Target, the UPF0235 protein Mflv_3569 from Mycolicibacterium gilvum: MAELISVRVKPGSRKGPLVEAGEDGALTLYVQERAVDGKANEAVTKLLAEHLGVPRSRIELVSGATSRHKRFRIG

Starting design, a 90-residue minibinder: SNGYSEEEYERMEDEAEEALDLFMFNNLDELVSRIMERGEDAERLIEEKVAEFRRKHGNLPPRVARKMKAMGRRKFRIEIRLAIARRLAQ

The two are predicted to dock like this:
Amino acid sequence: MAELISVRVKPGSRKGPLVEAGEDGALTLYVQERAVDGKANEAVTKLLAEHLGVPRSRIELVSGATSRHKRFRIG
Amino acid sequence: SNGYSEEEYERMEDEAEEALDLFMFNNLDELVSRIMERGEDAERLIEEKVAEFRRKHGNLPPRVARKMKAMGRRKFRIEIRLAIARRLAQ
């Protein structure tokens, strides 16, 4: 059964690539790519795949293409 | 001219964008349902939500408010289009 994961994204961050897990398990993903460059969503997807230990092809952005608050489906 | 430095404007704009993105995240499913299930006009709904955001953030300096209005229109249009396409593909 597909799993949905919501994440907060911090684009254009020197901290990136980095995943921070909060006390409640909420994920914040830092990427160096800036949103205006059109590369941030790809970088976030790659970083999420690496964090979850799944192939990138299993991860689909289902909402938040233009938003720092994104929802992904893991198939 | 407005009493804030560029650095202060940048901080305010960043915080406002974060609030806008969260607002959109919380409202998108409702909007898509109203469009697809009830046939409501997308542009009218976008203006409704942009105005709602503006009222909830009435303390923003005019420059920041104008930027968020333009950004909100653009982002809502894109997010709605993508969400509808995804639902139609299911």

The site centred on the target's Gly64–Arg68 loop and the neighbouring strands. Binder helix 1 faced target Arg8, Ser67, Arg68, His69 and Arg71, while helix 3 ran alongside target Glu60 to Thr66. All structures and outcomes described here were computed, and none was measured experimentally. Each candidate was made by mutating the current lead, the best binder design up to that point.

## Candidate 1

Mutating glutamate 79 to tyrosine was predicted to weaken binding. From helix 3, the glutamate had hydrogen-bonded to the backbone of target Gly64, Ala65 and Thr66. The mutant had no reliable placement, perhaps because a phenol cannot gather a loop's backbone NH groups as a carboxylate can.

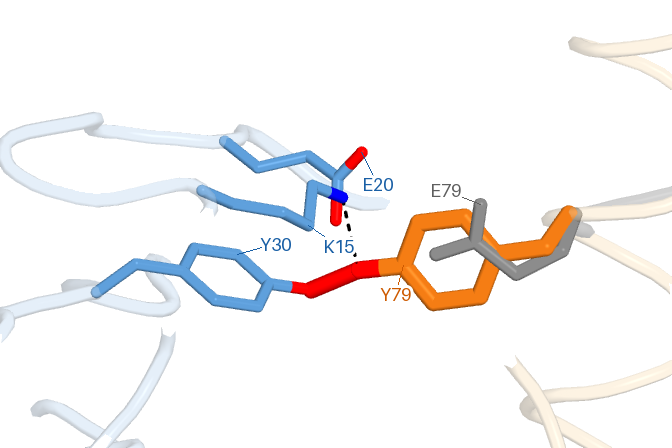
Glutamate 79 to tyrosine, with the previous binder overlaid on the new pose, showing the old side chain in gray, the new in orange and target Lys15, Glu20 and Tyr30 in blue. The close-ups each come from a single predicted structure, whose polar contacts are dashed; the discussion ignores those that don't recur across predictions.

## Candidate 2

With glutamate 18 changed to tyrosine, the design was expected to be a weaker binder. This helix 1 acid had formed salt bridges with target Arg8 and Arg68 and a hydrogen bond with His69. Docking became uncertain, plausibly because tyrosine offered this basic patch no opposing charge.

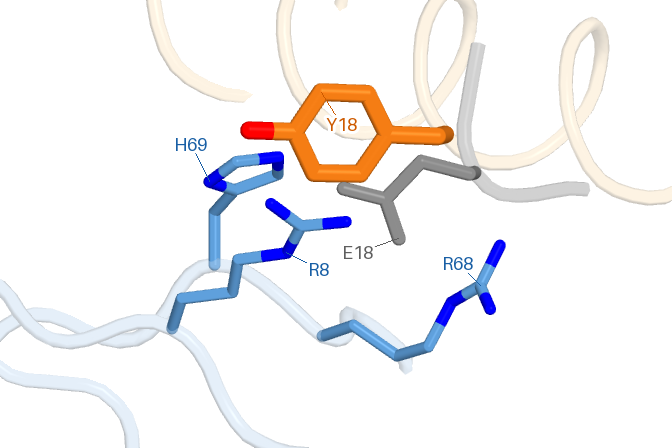
Glutamate 18 to tyrosine, beside target Arg8, Arg68 and His69.

## Candidate 3

Glutamate 18 to methionine also weakened predicted binding. Methionine is flexible and close to glutamate in length, yet no dependable complex emerged, suggesting that the lost charge mattered more than shape.

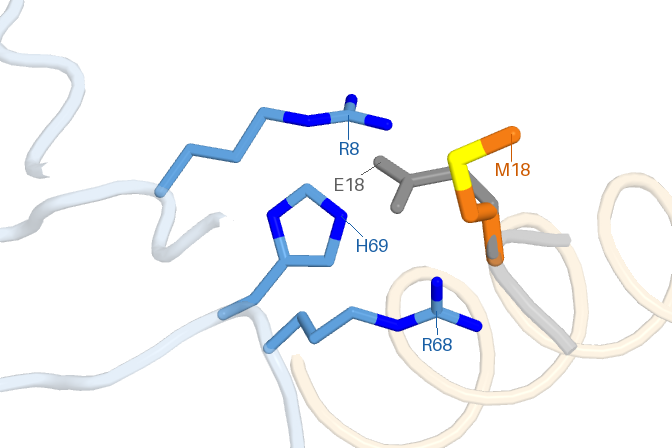
Glutamate 18 to methionine, with target Arg8, Arg68 and His69.

## Candidate 4

Combining glutamate 18 to tyrosine, lysine 75 to asparagine and arginine 86 to methionine was predicted to weaken binding. Besides removing the acid at 18, this replaced binder Lys75, which had hydrogen-bonded to the target's Thr66 backbone, and Arg86, which had paired with target Glu60. The pose was unresolved, and the effects could not be separated.

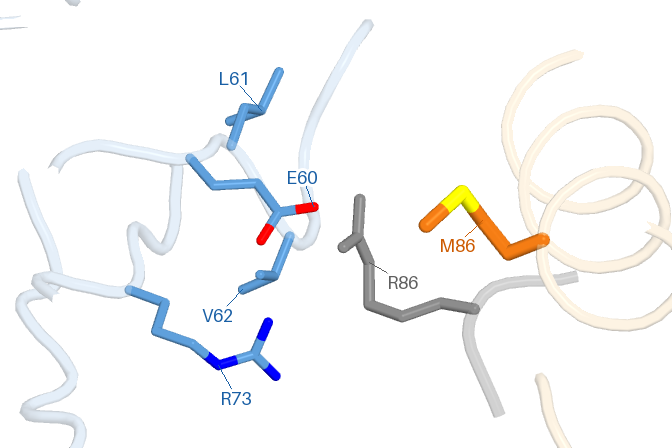
Arginine 86 to methionine, near target Glu60, Leu61, Val62 and Arg73.

## Candidate 5

Alone, arginine 86 to methionine left predicted binding essentially unchanged. Methionine still lay against target Val62 but gave up the Glu60 salt bridge and the backbone hydrogen bonds to Leu61 and Val62. New packing of binder Leu82 against target Val62 and Ser63 may have compensated. The starting design remained the current lead.

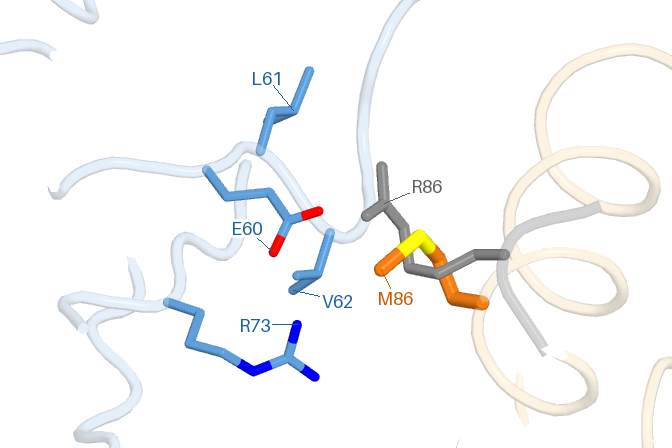
Arginine 86 to methionine, with target Glu60, Leu61, Val62 and Arg73.

## Candidate 6

Aspartate 14 to glutamine, aspartate 21 to glutamate and leucine 28 to tyrosine were together expected to give a weaker binder. Binder Asp14 had paired with target Arg68, Asp21 had hydrogen-bonded to that arginine's backbone, and Leu28 had only grazed target Ser63. Lost charge or altered reach could explain the uncertain docking that followed.

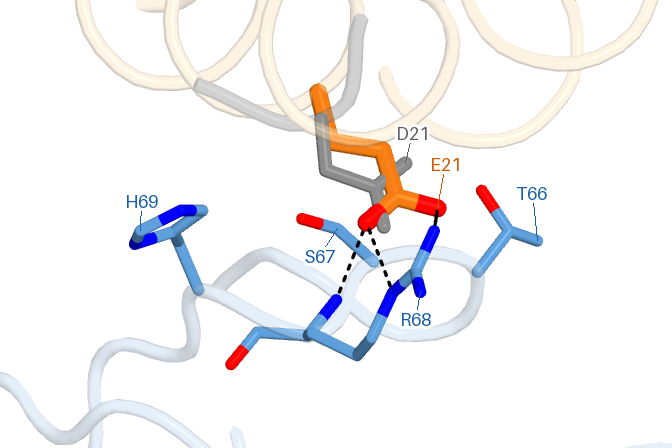
Aspartate 21 to glutamate, beside target Thr66 through His69.

## Candidate 7

Changing glutamate 17 to tyrosine, aspartate 21 to tryptophan and glutamate 79 to serine was predicted to weaken binding. All these acids had engaged the target loop, binder Glu17 through a salt bridge with target Arg68. Without them, the binder could not be placed reliably.

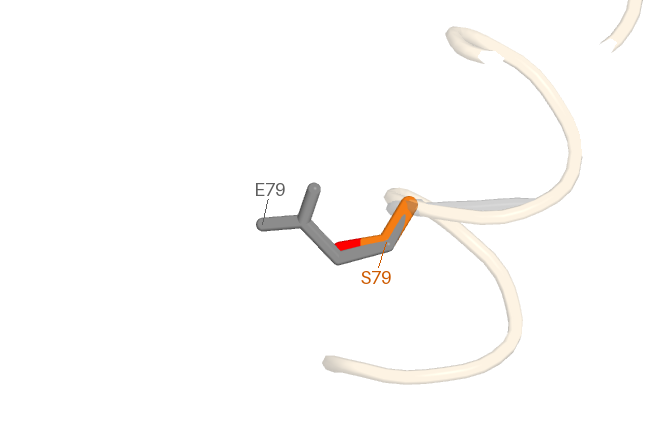
Glutamate 79 to serine, with the previous binder overlaid on the new pose and no target residue near enough to draw.

## Candidate 8

The design carrying glutamate 18 to aspartate, glutamate 48 to arginine and alanine 83 to methionine was expected to be a stronger binder. The shorter acid at 18 retained target Arg8 and His69 but lost Arg68. Binder Met83 brushed target Val62 and Ser63, and position 48, on helix 2, made no lasting contact before or after. These contacts did not clearly explain the gain. All three mutations were carried forward.

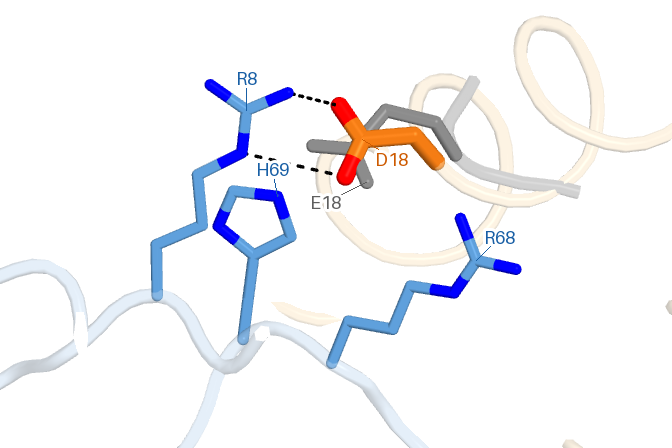
Glutamate 18 to aspartate, with target Arg8, Arg68 and His69.

## Candidate 9

Aspartate 14 to tryptophan, aspartate 21 to tyrosine and phenylalanine 25 to leucine were jointly predicted to weaken binding greatly. The aspartates had held target Arg68, and the phenylalanine had rested against target His69 and Arg71. No trustworthy pose remained, possibly because large rings suited the arginine's surroundings less than small acids did.

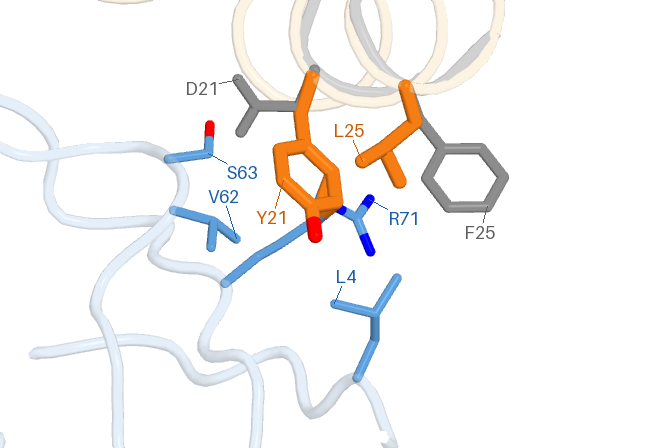
Aspartate 21 to tyrosine and phenylalanine 25 to leucine, with the previous binder overlaid on the new pose near target Leu4, Val62, Ser63 and Arg71.

## Candidate 10

With leucine 22 to alanine and glutamate 79 to leucine, predicted binding fell sharply. The first mutation trimmed a side chain that had touched target His69, and the second removed the carboxylate bonded to the target loop. Either could have left the docking uncertain.

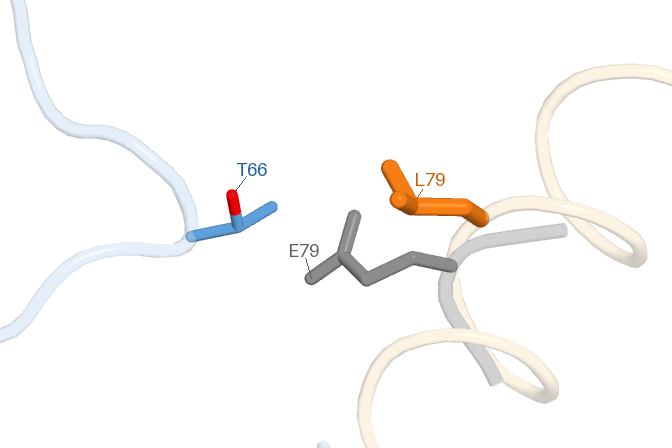
Glutamate 79 to leucine near target Thr66, with the previous binder overlaid on the new pose.

## Candidate 11

Mutating arginine 86 to tryptophan was predicted to strengthen binding greatly. In the current lead, the arginine had contacted target Val62 and the Leu61 backbone but no longer paired with Glu60. Tryptophan kept the Val62 packing and hydrogen-bonded to Glu60, while binder Met83 settled against Val62. The indole probably suited this strand by offering both a broad nonpolar face and an NH donor. This candidate became the current lead.

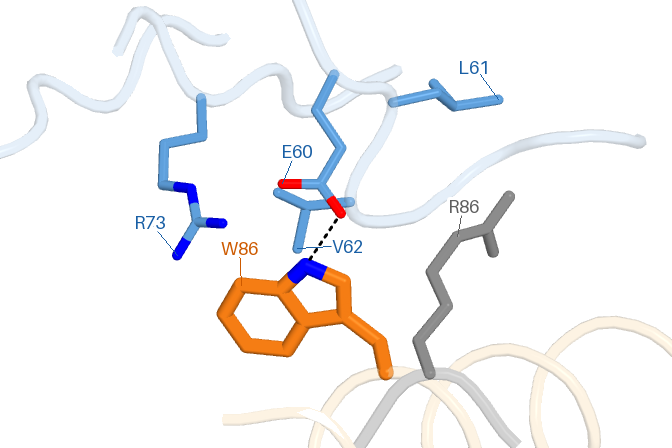
Arginine 86 to tryptophan, with target Glu60, Leu61, Val62 and Arg73.

## Candidate 12

Leucine 20 to alanine with phenylalanine 25 to methionine was expected to give a stronger binder. Phenylalanine had lain against target Ser6 and His69, whereas methionine reached Ser63, Gly64, Ser67 and His69. Binder Asp18 also gained packing and a hydrogen bond with target His69. A flexible chain may have followed the loop better, although position 20, which lacked stable target contact, could have contributed indirectly. Both mutations were kept.

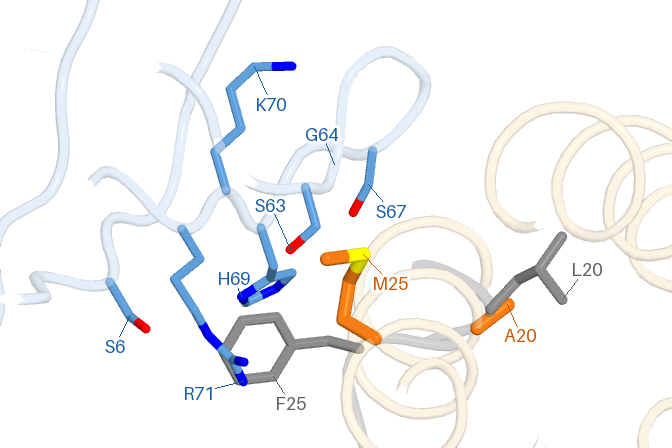
Phenylalanine 25 to methionine and leucine 20 to alanine, with target residues including Ser6, Ser63, Gly64, Ser67 and His69.

## Candidate 13

Changing aspartate 21 to leucine and leucine 22 to alanine was predicted to weaken binding severely. A leucine side chain could not reproduce the aspartate's hydrogen bond to the target's Arg68 backbone, and alanine offered target His69 less surface. These losses may explain why no convincing complex formed.

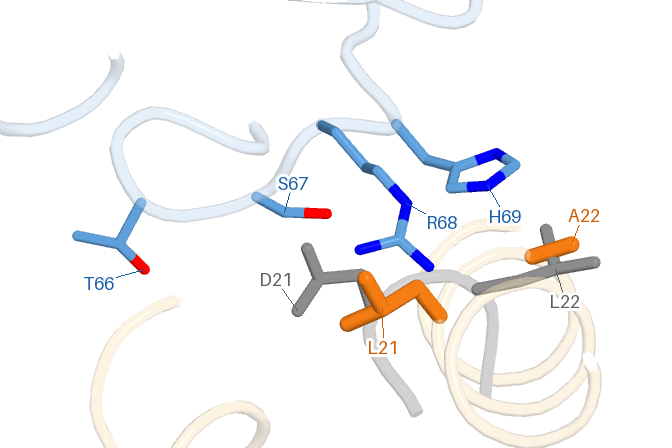
Aspartate 21 to leucine and leucine 22 to alanine, beside target Thr66 through His69.

## Candidate 14

With methionine 25 mutated to glutamine, the design was expected to be a weaker binder. Glutamine hydrogen-bonded to target Ser63 and the His69 backbone but lost Gly64 and Ser67, and binder Asp18 no longer packed against His69. The new bonds apparently did not repay the lost packing and the cost of burying an amide.

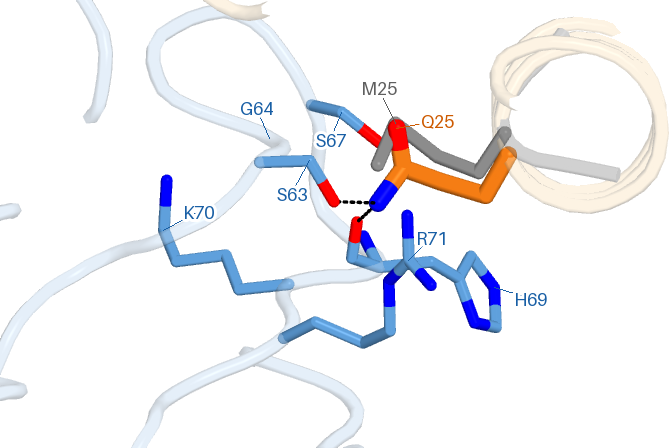
Methionine 25 to glutamine, with target residues including Ser63, Gly64, Ser67 and His69.

## Candidate 15

Aspartate 18 to tyrosine, aspartate 29 to glutamine and glutamate 79 to threonine together made predicted binding far weaker. Binder Asp29 had formed a salt bridge with target Arg71, so the set removed acidic partners for Arg71, Arg8 and the loop backbone at once. The resulting placement was unreliable.

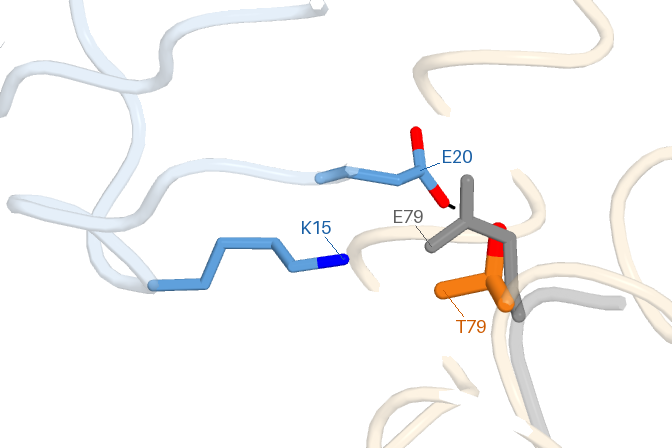
Glutamate 79 to threonine, with the previous binder overlaid on the new pose near target Lys15 and Glu20.

## Candidate 16

Lysine 75 to threonine with tryptophan 86 to leucine was expected to give a much weaker binder. Threonine only skimmed target Thr66 and Ser67, losing the lysine's backbone hydrogen bond. Leucine kept target Val62 but lost Glu60, and binder Met83 slipped off Val62. Binder Met25 also shifted from the loop toward target Lys70 and Arg71. The shorter side chains probably loosened the hold of helix 3.

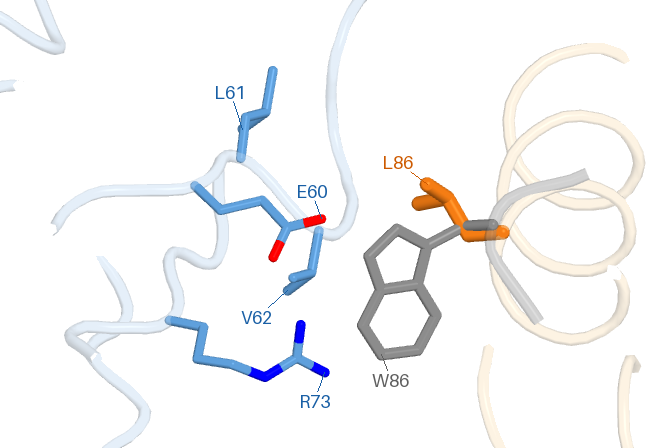
Tryptophan 86 to leucine, with target Glu60, Leu61, Val62 and Arg73.

## Candidate 17

Combining aspartate 18 to leucine, aspartate 29 to glutamine and lysine 75 to glutamine was predicted to weaken binding markedly. Neutral replacements could not preserve the salt bridges to target Arg8 and Arg71, and the partner of target Thr66 changed too. Docking was uncertain, with no single mutation identifiable as the cause.

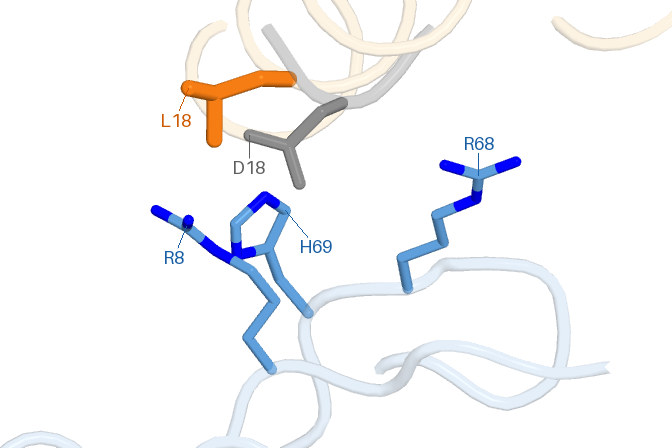
Aspartate 18 to leucine, beside target Arg8, Arg68 and His69.

## Candidate 18

The design with aspartate 21 to asparagine, methionine 83 to isoleucine and glutamine 90 to tryptophan was expected to be a far weaker binder. The original residues had respectively contacted target Ser67 and Arg68, packed against Val62 and, from the binder's C-terminus, hydrogen-bonded to Arg73. Without a dependable pose, lost charge, branching and added bulk all remained possible explanations.

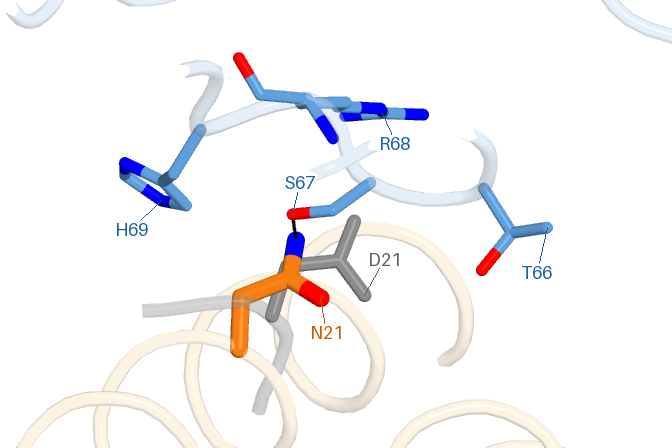
Aspartate 21 to asparagine, beside target Thr66 through His69.

## The resulting design

Candidate 12 was the best overall, with far stronger predicted binding than the starting design: SNGYSEEEYERMEDEAEDAADLFMMNNLDELVSRIMERGEDAERLIERKVAEFRRKHGNLPPRVARKMKAMGRRKFRIEIRLMIAWRLAQ

It carried glutamate 18 to aspartate, leucine 20 to alanine, phenylalanine 25 to methionine, glutamate 48 to arginine, alanine 83 to methionine and arginine 86 to tryptophan, and its interface was modelled with confidence.

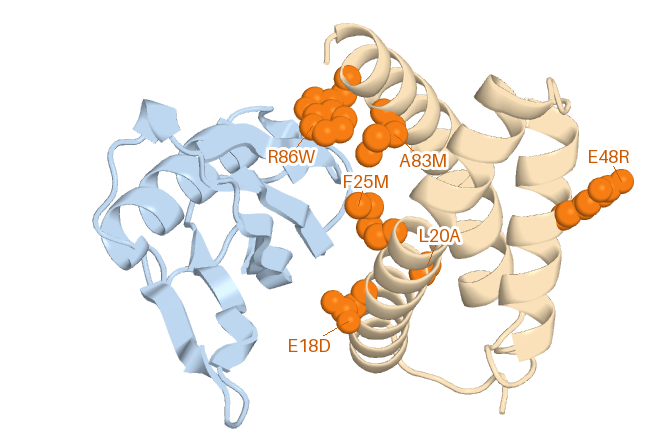
The whole final complex, with the target in pale blue, the binder in pale orange and side chains differing from the start as orange spheres.

The predictions favored an acidic face on binder helix 1: Asp14, Glu17 and Asp21 around target Arg68, an acid at 18 for target Arg8 and His69, and Asp29 for target Arg71. Among these, binder Leu22 and a flexible, nonpolar Met25 supplied packing around target His69. On helix 3, they favored a carboxylate at 79 for the target's loop backbone, with binder Lys75 and Ile78 against target Thr66. Further along, binder Met83 and Trp86 covered target Val62, Trp86 hydrogen-bonded to target Glu60, and binder Gln90 reached target Arg73.

Single mutations gave the clearest guidance, supporting tryptophan at 86 and arguing against tyrosine or methionine at 18, tyrosine at 79 and glutamine at 25. Every combination that replaced binder Asp14, Asp21, Leu22, Asp29 or Lys75 also fared worse, so the predictions favored retaining them, though none was tested alone. The most consistent warning was against exchanging the interface acids for uncharged side chains.